Antibody Fv variants against a phosphotransferase system IIA component

The starting design is an antibody Fv modelled against a phosphotransferase system IIA component from Gammaproteobacteria. Its heavy chain (HC) sits mainly on an acidic helix, and its light chain (LC) meets the loop that follows. Nothing here has been assayed: the structures and all effects on binding are a model's predictions.

Target sequence: MILEFSQGKLIANAHELMVRLNGPGRITFQAAADAIELVGIANVVTAFGGGISWSVQLDSADQLEALAEELGVKIKGLR

Starting design: VH: QITLKESGPTLVKPTQTLTLTCTFSGFSSSTRFMRFSWIRQPPGKALEWLALIRSNDRQSNNPSLKSRLTVTKDTSKNQVVLTMTNMDPVDTATYYCARDSYYTDFDYWGQGTLVTVSS VL: DIQMTQSPSSLSTSVGDRVTITCRASQGNEDDVAWYQQKPGKAPKLLIYEGSVPDSGVASRFSGSGSGTDFTFTISSLQPEDVATYFCQQEGIQGWTFGQGTKLEIK

This is the structural model for those sequences.
Amino acid sequence: MILEFSQGKLIANAHELMVRLNGPGRITFQAAADAIELVGIANVVTAFGGGISWSVQLDSADQLEALAEELGVKIKGLR
Amino acid sequence: QITLKESGPTLVKPTQTLTLTCTFSGFSSSTRFMRFSWIRQPPGKALEWLALIRSNDRQSNNPSLKSRLTVTKDTSKNQVVLTMTNMDPVDTATYYCARDSYYTDFDYWGQGTLVTVSS
Amino acid sequence: DIQMTQSPSSLSTSVGDRVTITCRASQGNEDDVAWYQQKPGKAPKLLIYEGSVPDSGVASRFSGSGSGTDFTFTISSLQPEDVATYFCQQEGIQGWTFGQGTKLEIK
Repeated sequence: MILEFSQGKLIANAHELMVRLNGPGRITFQAAADAIELVGIANVVTAFGGGISWSVQLDSADQLEALAEELGVKIKGLR
Repeated sequence: QITLKESGPTLVKPTQTLTLTCTFSGFSSSTRFMRFSWIRQPPGKALEWLALIRSNDRQSNNPSLKSRLTVTKDTSKNQVVLTMTNMDPVDTATYYCARDSYYTDFDYWGQGTLVTVSS
Repeated sequence: DIQMTQSPSSLSTSVGDRVTITCRASQGNEDDVAWYQQKPGKAPKLLIYEGSVPDSGVASRFSGSGSGTDFTFTISSLQPEDVATYFCQQEGIQGWTFGQGTKLEIK
């Protein structure tokens, strides 16, 4: 899956996610699906591994839900 | 409004293949993605998750059951189908179809169907 | 492979009493535990998810709490219609694992 959002691209399959940010620096984040937490109320993707943690806010619930489906990961914190 | 109903044989002989169908209806307009699972409960015992199928037709199986399980979906008929090979008397259980939306756990269940495996 | 161990296995108590059921996970994979009610001959009904969030339409006497590997389900004032078996559940890496259940009866 490739999904565009306001700050860049999400590139995902059943095993991992890469986030590629816009801009000349070509900043990327990457994590395995089992290291990812999806936070519904804030539309945030967070990851932790190897002593590094990162988070990225997405634009909408639709983007987060598409990511949940692709990775097979639950969305937490939505009431 | 969401309903699930299991159908299929109630008696199966050892070594035969079980085929169960879950028919679902009603949709939440606020949730586009959901998973359908098969879960069984032997008489007097704990629930055991068997397999799921996603909205994109990807499936996941309980690894303890290896390749005995296949789950398919026919969206045009609102059906999810479980196939389980090489049935044994220890597989005697009530089989449930259940749904989750990635936001909650299993919030909708069918009534279940008892499948007895005996000679 | 996550194991969920419930305590007690059965409980007999009086209408109006406070009921407490515990569930221990063999590993703390996530802090999300669900609690289900199952009446004889019926499918389970989701009561609590994410450890403490009641499902829609669930009576206020039902609650959940806990962290790490220890989780608690409480009925603040037992009613006659609460006679059932109660299960905890956690999602792990390889699927869902359910507790063995606690059978609740009125004395």

Numbering is sequential along each chain, and residues without an HC or LC label are the target's. HC F33 lies against E65, A66 and E69, while HC S55, HC N56 and HC Y102 hydrogen-bond to E69. HC Y102 also pairs backbones with I75, HC Y103 hydrogen-bonds to E65, and HC R58 forms a salt bridge with E70. Along the loop, HC D105 and LC E91 pair with K74, LC D32 pairs with K76, and LC E50 reaches the G77 backbone. Each variant is built on, and compared with, the incumbent, the best design so far.

Variant 1. With HC S55R and LC D32Y installed, the Fv is predicted to be an inferior binder, and the incumbent stays. The mutations replace a serine that makes a backbone hydrogen bond to E69 and remove the charge paired with K76. The variant cannot be placed reliably, so its contacts offer no explanation.

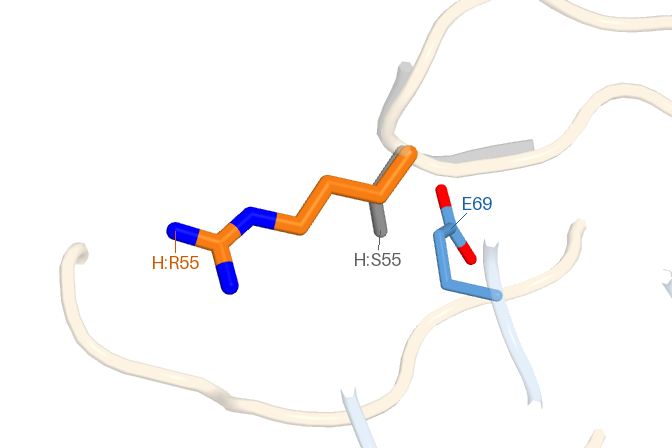
HC S55R near E69, with the variant laid onto the incumbent's pose, the old side chain gray, the new one orange and target residues blue. Here and below, any dashes link polar atoms that lie close in one sampled model; the text goes by what most predictions agree on, which may be fewer bonds.

Variant 2. HC F33Y probably improves binding, according to the model, and is carried forward. In CDR-H1, tyrosine rests against E65, A66 and E69 just as phenylalanine does. The contacts do not explain the gain, though a ring with a polar hydroxyl may better suit a patch where alanine is flanked by glutamates.

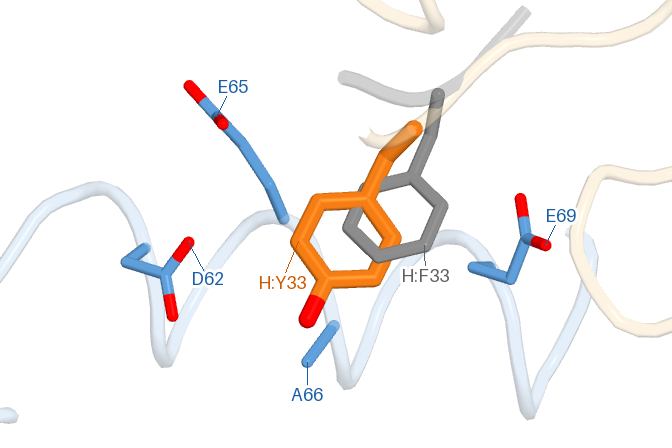
HC F33Y with D62, E65, A66 and E69.

Variant 3. In the presence of LC D32N, modelled binding appears essentially unaffected, and the incumbent stays. The neutral amide in CDR-L1 gives up the K76 salt bridge and finds no lasting partner. That bridge seems to contribute little, as is common for charge pairs exposed to water.

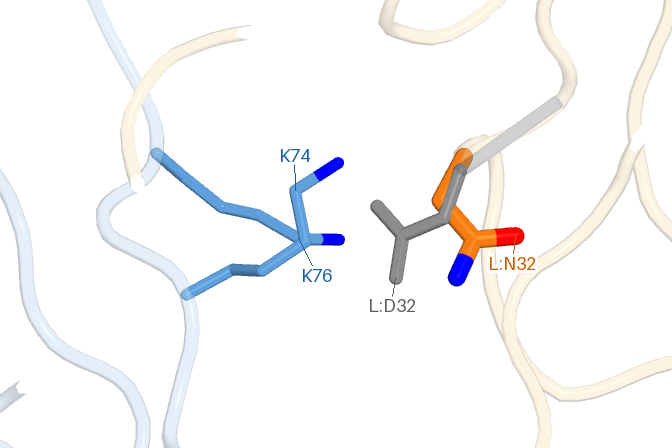
LC D32N with K74 and K76.

Variant 4. Carrying LC E50R, the Fv is expected to attach far less firmly, so the mutation is dropped. The CDR-L2 glutamate hydrogen-bonds to the G77 backbone; with arginine, the model finds no dependable placement. Arginine cannot replace a carboxylate as an acceptor, and nearby K76 may repel it.

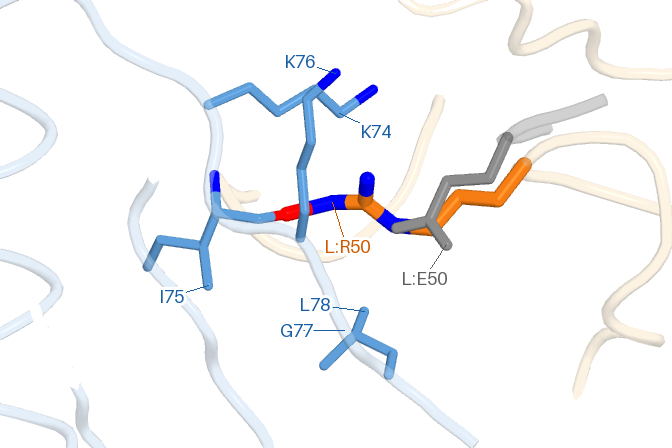
LC E50R beside the target stretch from K74 to L78.

Variant 5. Bearing HC R58K and LC Y49G, the Fv is predicted to bind far less strongly, and the pair is discarded. In the incumbent, HC R58 in CDR-H2 engages both the side chain and backbone of E70, while the framework residue LC Y49 only grazes L78. The variant's position is uncertain, and this comparison alone cannot separate the mutations.

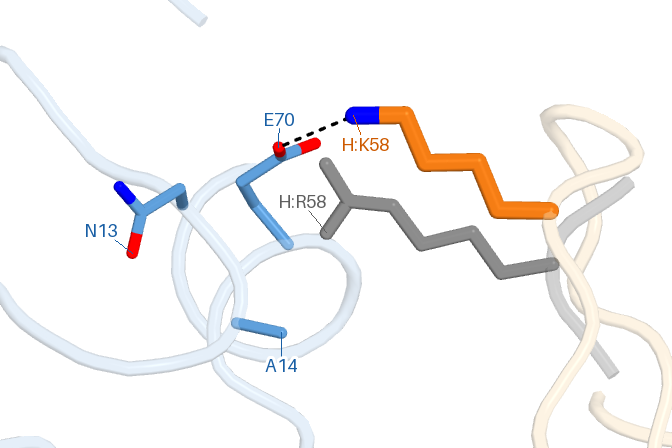
HC R58K with N13, A14 and E70.

Variant 6. With HC R58K installed alone, the Fv is predicted to be a roughly equivalent binder, and the incumbent stays. Lysine keeps the E70 salt bridge but loses the backbone hydrogen bond. This points to LC Y49G as the problem in variant 5, at least alongside the lysine. The tyrosine may support the neighbouring binding loops in a way glycine cannot.

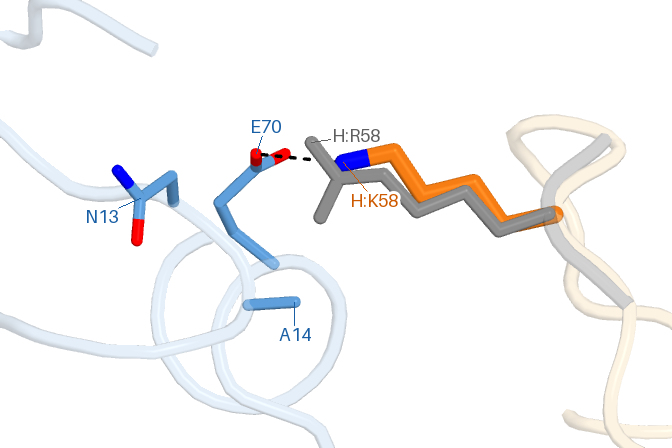
HC R58K as a single mutation, with N13, A14 and E70.

Variant 7. HC Y33D with HC Y102D probably impairs binding severely, by the model's estimate, and neither is kept. Between them, the tyrosines cover E65, A66, A68, E69 and I75, with HC Y102 in CDR-H3 adding hydrogen bonds. No clear binding arrangement emerges for the variant. Short aspartates plausibly sacrifice that packing while bringing negative charge to an acidic helix.

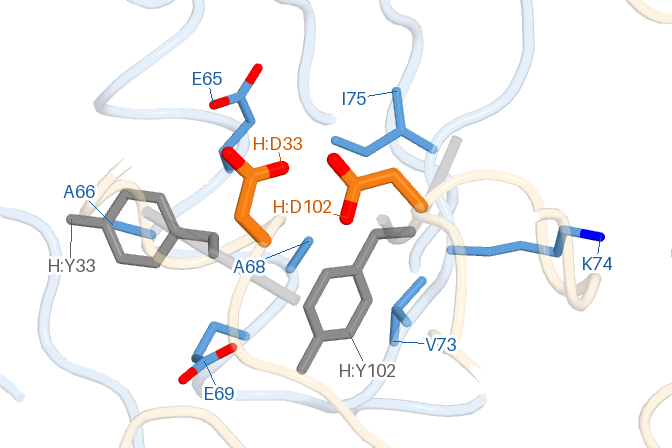
HC Y102D and HC Y33D laid onto the incumbent's pose, with target residues including E65, A68, E69 and I75.

Variant 8. In the presence of HC R54T, computed binding appears diminished, and the incumbent stays. The CDR-H2 arginine hydrogen-bonds to the E69 backbone, whereas threonine simply leans against that residue. HC S55 and HC Y102 also lose their hydrogen bonds to E69, suggesting that in this background the mutation loosens the surrounding network.

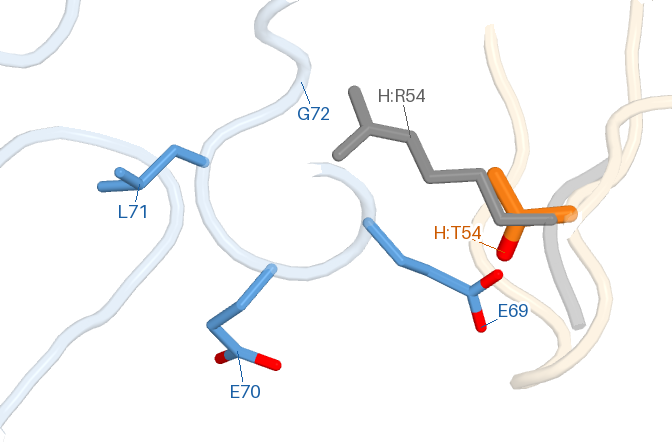
HC R54T with E69, E70, L71 and G72.

Variant 9. Carrying LC E30R and LC G92R, the Fv is expected to attach more firmly, and it becomes the incumbent. Neither original residue has a persistent target contact. LC R30 in CDR-L1 now brushes E37 and K76, while LC R92 in CDR-L3 remains without a partner. Such light contacts explain little. Added positive charge may suit this acidic target, but neither mutation can be credited alone.

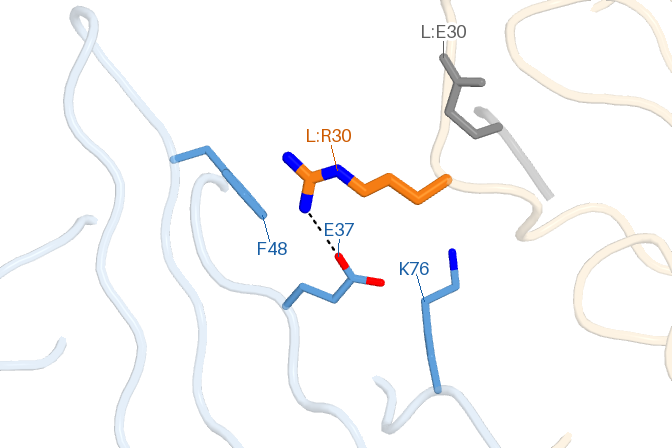
LC E30R with E37, F48 and K76.

Variant 10. Bearing HC Y33M and HC S55R, the Fv binds less strongly in the model, and both are dropped. HC R55 keeps the backbone hydrogen bond to E69 and adds packing and a salt bridge there. However, HC M33 retains only E65 from the ring's footprint, and HC N56 stops resting against E69. The lost packing may outweigh the new charge pair.

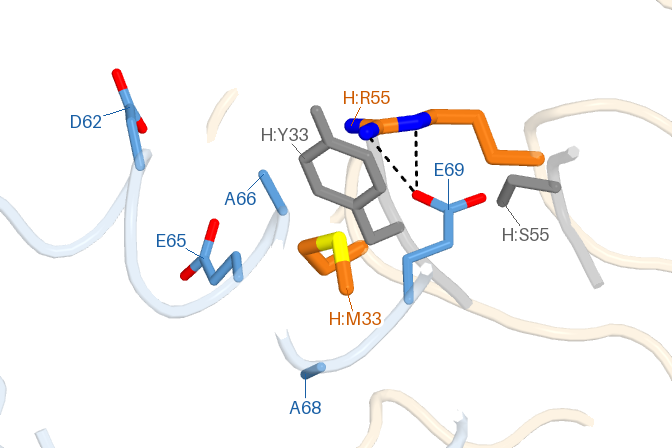
HC Y33M and HC S55R with D62, E65, A66, A68 and E69.

Variant 11. With HC R32K and HC R54T installed, the Fv is predicted to be a superior binder, and both are carried forward. Either residue at HC 32 in CDR-H1 merely skims D62. Unlike in variant 8, the outgoing HC R54 has no hydrogen bond to E69 and only glancing contact from E69 to G72. Threonine may therefore gain its packing against E69 at little cost, although its share of the improvement is not isolated.

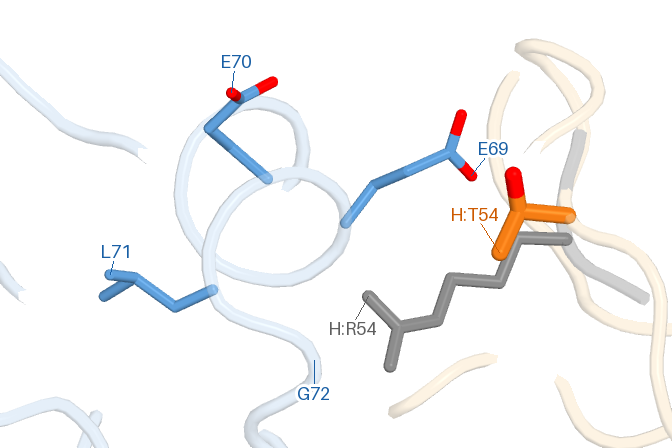
HC R54T beside the target stretch from E69 to G72.

Variant 12. HC Y33N with HC R35T is predicted to impair binding greatly, and the incumbent stays. Asparagine contacts and hydrogen-bonds to E65 but gives up A66 and E69. Threonine, also in CDR-H1, loses the arginine's faint contact with G72 and K74. Elsewhere, HC N56 loses its packing with E69, HC S55 gains a hydrogen bond to it, and LC I93 settles against G72 and V73. These gains apparently cannot offset losing the ring, the positive charge or both.

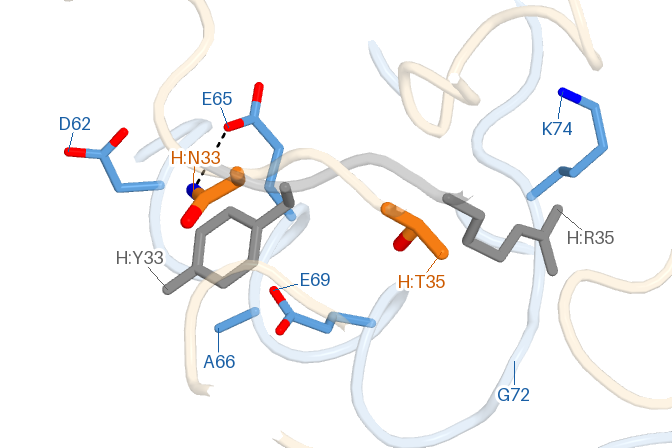
HC Y33N and HC R35T with D62, E65, A66, E69, G72 and K74.

Variant 13. In the presence of LC I93F, predicted binding appears about the same, so the mutation is not kept. The CDR-L3 isoleucine lies against D34, and phenylalanine extends the contact to A33. Extra hydrophobic bulk seems to offer little beside this partly charged patch.

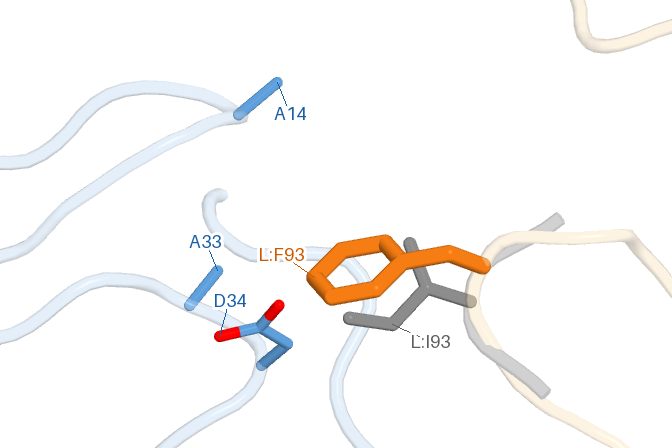
LC I93F with A14, A33 and D34.

Variant 14. Carrying HC R35E and HC Y102F, the Fv is expected to attach far less firmly, and both are rejected. One mutation reverses a charge near G72 and K74; the other removes the hydroxyl from a tyrosine that hydrogen-bonds to E69. Either could matter, but the modelled complex is too uncertain to show new contacts.

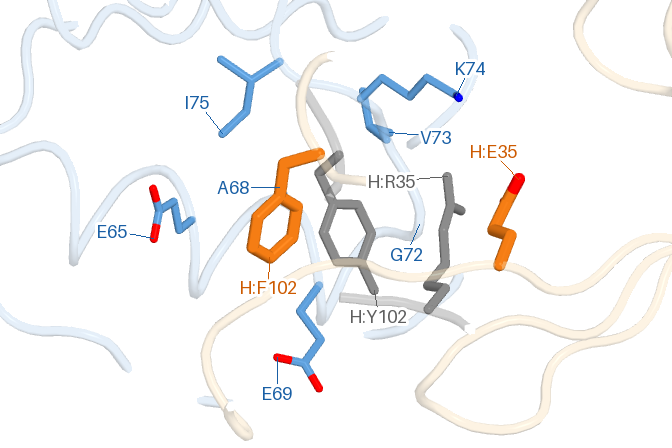
HC Y102F and HC R35E with target residues including A68, E69, G72, K74 and I75.

Variant 15. Bearing HC R58K, the Fv is predicted to bind with roughly unchanged strength, and the incumbent stays. Lysine trades the arginine's hydrogen bond to the E70 backbone for a salt bridge with E70. HC N56 gains a hydrogen bond to E69, while LC R30 loses its backbone bond to K76. As in variant 6, either basic residue seems to serve.

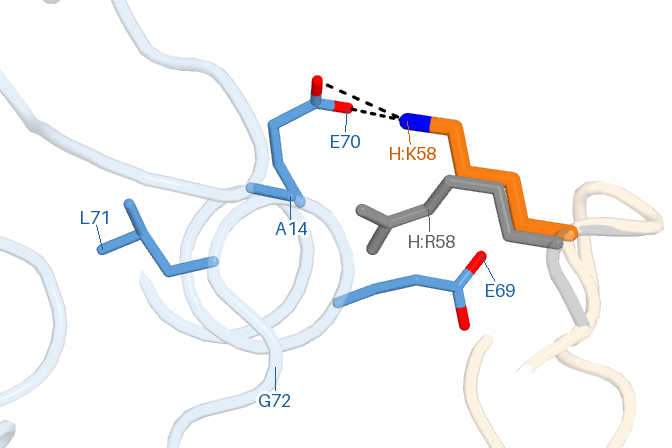
HC R58K with A14, E69, E70, L71 and G72.

The best design overall is variant 11, which carries HC R32K, HC F33Y, HC R54T, LC E30R and LC G92R. It is predicted to bind far better than the starting design, with moderate confidence in the modelled interface.

Final design: VH: QITLKESGPTLVKPTQTLTLTCTFSGFSSSTKYMRFSWIRQPPGKALEWLALITSNDRQSNNPSLKSRLTVTKDTSKNQVVLTMTNMDPVDTATYYCARDSYYTDFDYWGQGTLVTVSS VL: DIQMTQSPSSLSTSVGDRVTITCRASQGNRDDVAWYQQKPGKAPKLLIYEGSVPDSGVASRFSGSGSGTDFTFTISSLQPEDVATYFCQQERIQGWTFGQGTKLEIK

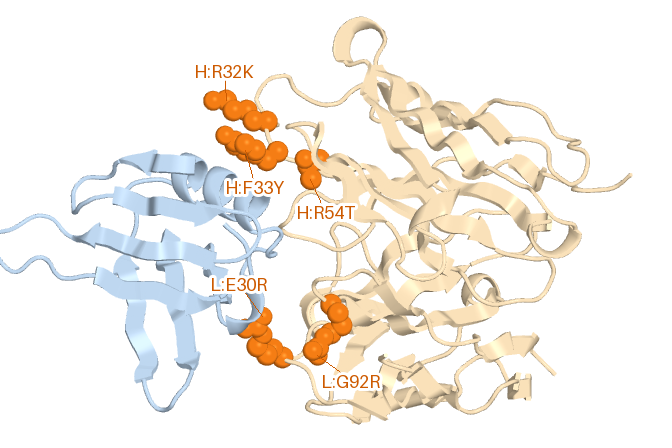
The whole final complex, with the target pale blue, the binder pale orange and side chains that differ from the start as orange spheres.

Against this target, the predictions favor aromatic packing and hydrogen bonds on the acidic helix, centred on E69. Tyrosine is preferred to phenylalanine at HC 33, and tyrosines at HC 102 and HC 103 extend the surface, although the latter is never varied. HC T54, HC S55 and HC N56 surround E69, with the threonine's value depending on context. HC 58 accepts arginine or lysine opposite E70.

Along the target's loop, the favored design keeps acidic side chains: LC E50 at G77, and the untested HC D105 and LC E91 at K74. The charge at LC 32 appears dispensable, a ring at LC 93 adds nothing evident, and arginines at LC 30 and LC 92 are favored as a pair.

The predictions argue against arginine at LC 50 and glycine at LC 49. On the evidence of paired mutations only, they also discourage non-aromatic residues at HC 33, arginine at HC 55, and replacing HC R35 or HC Y102.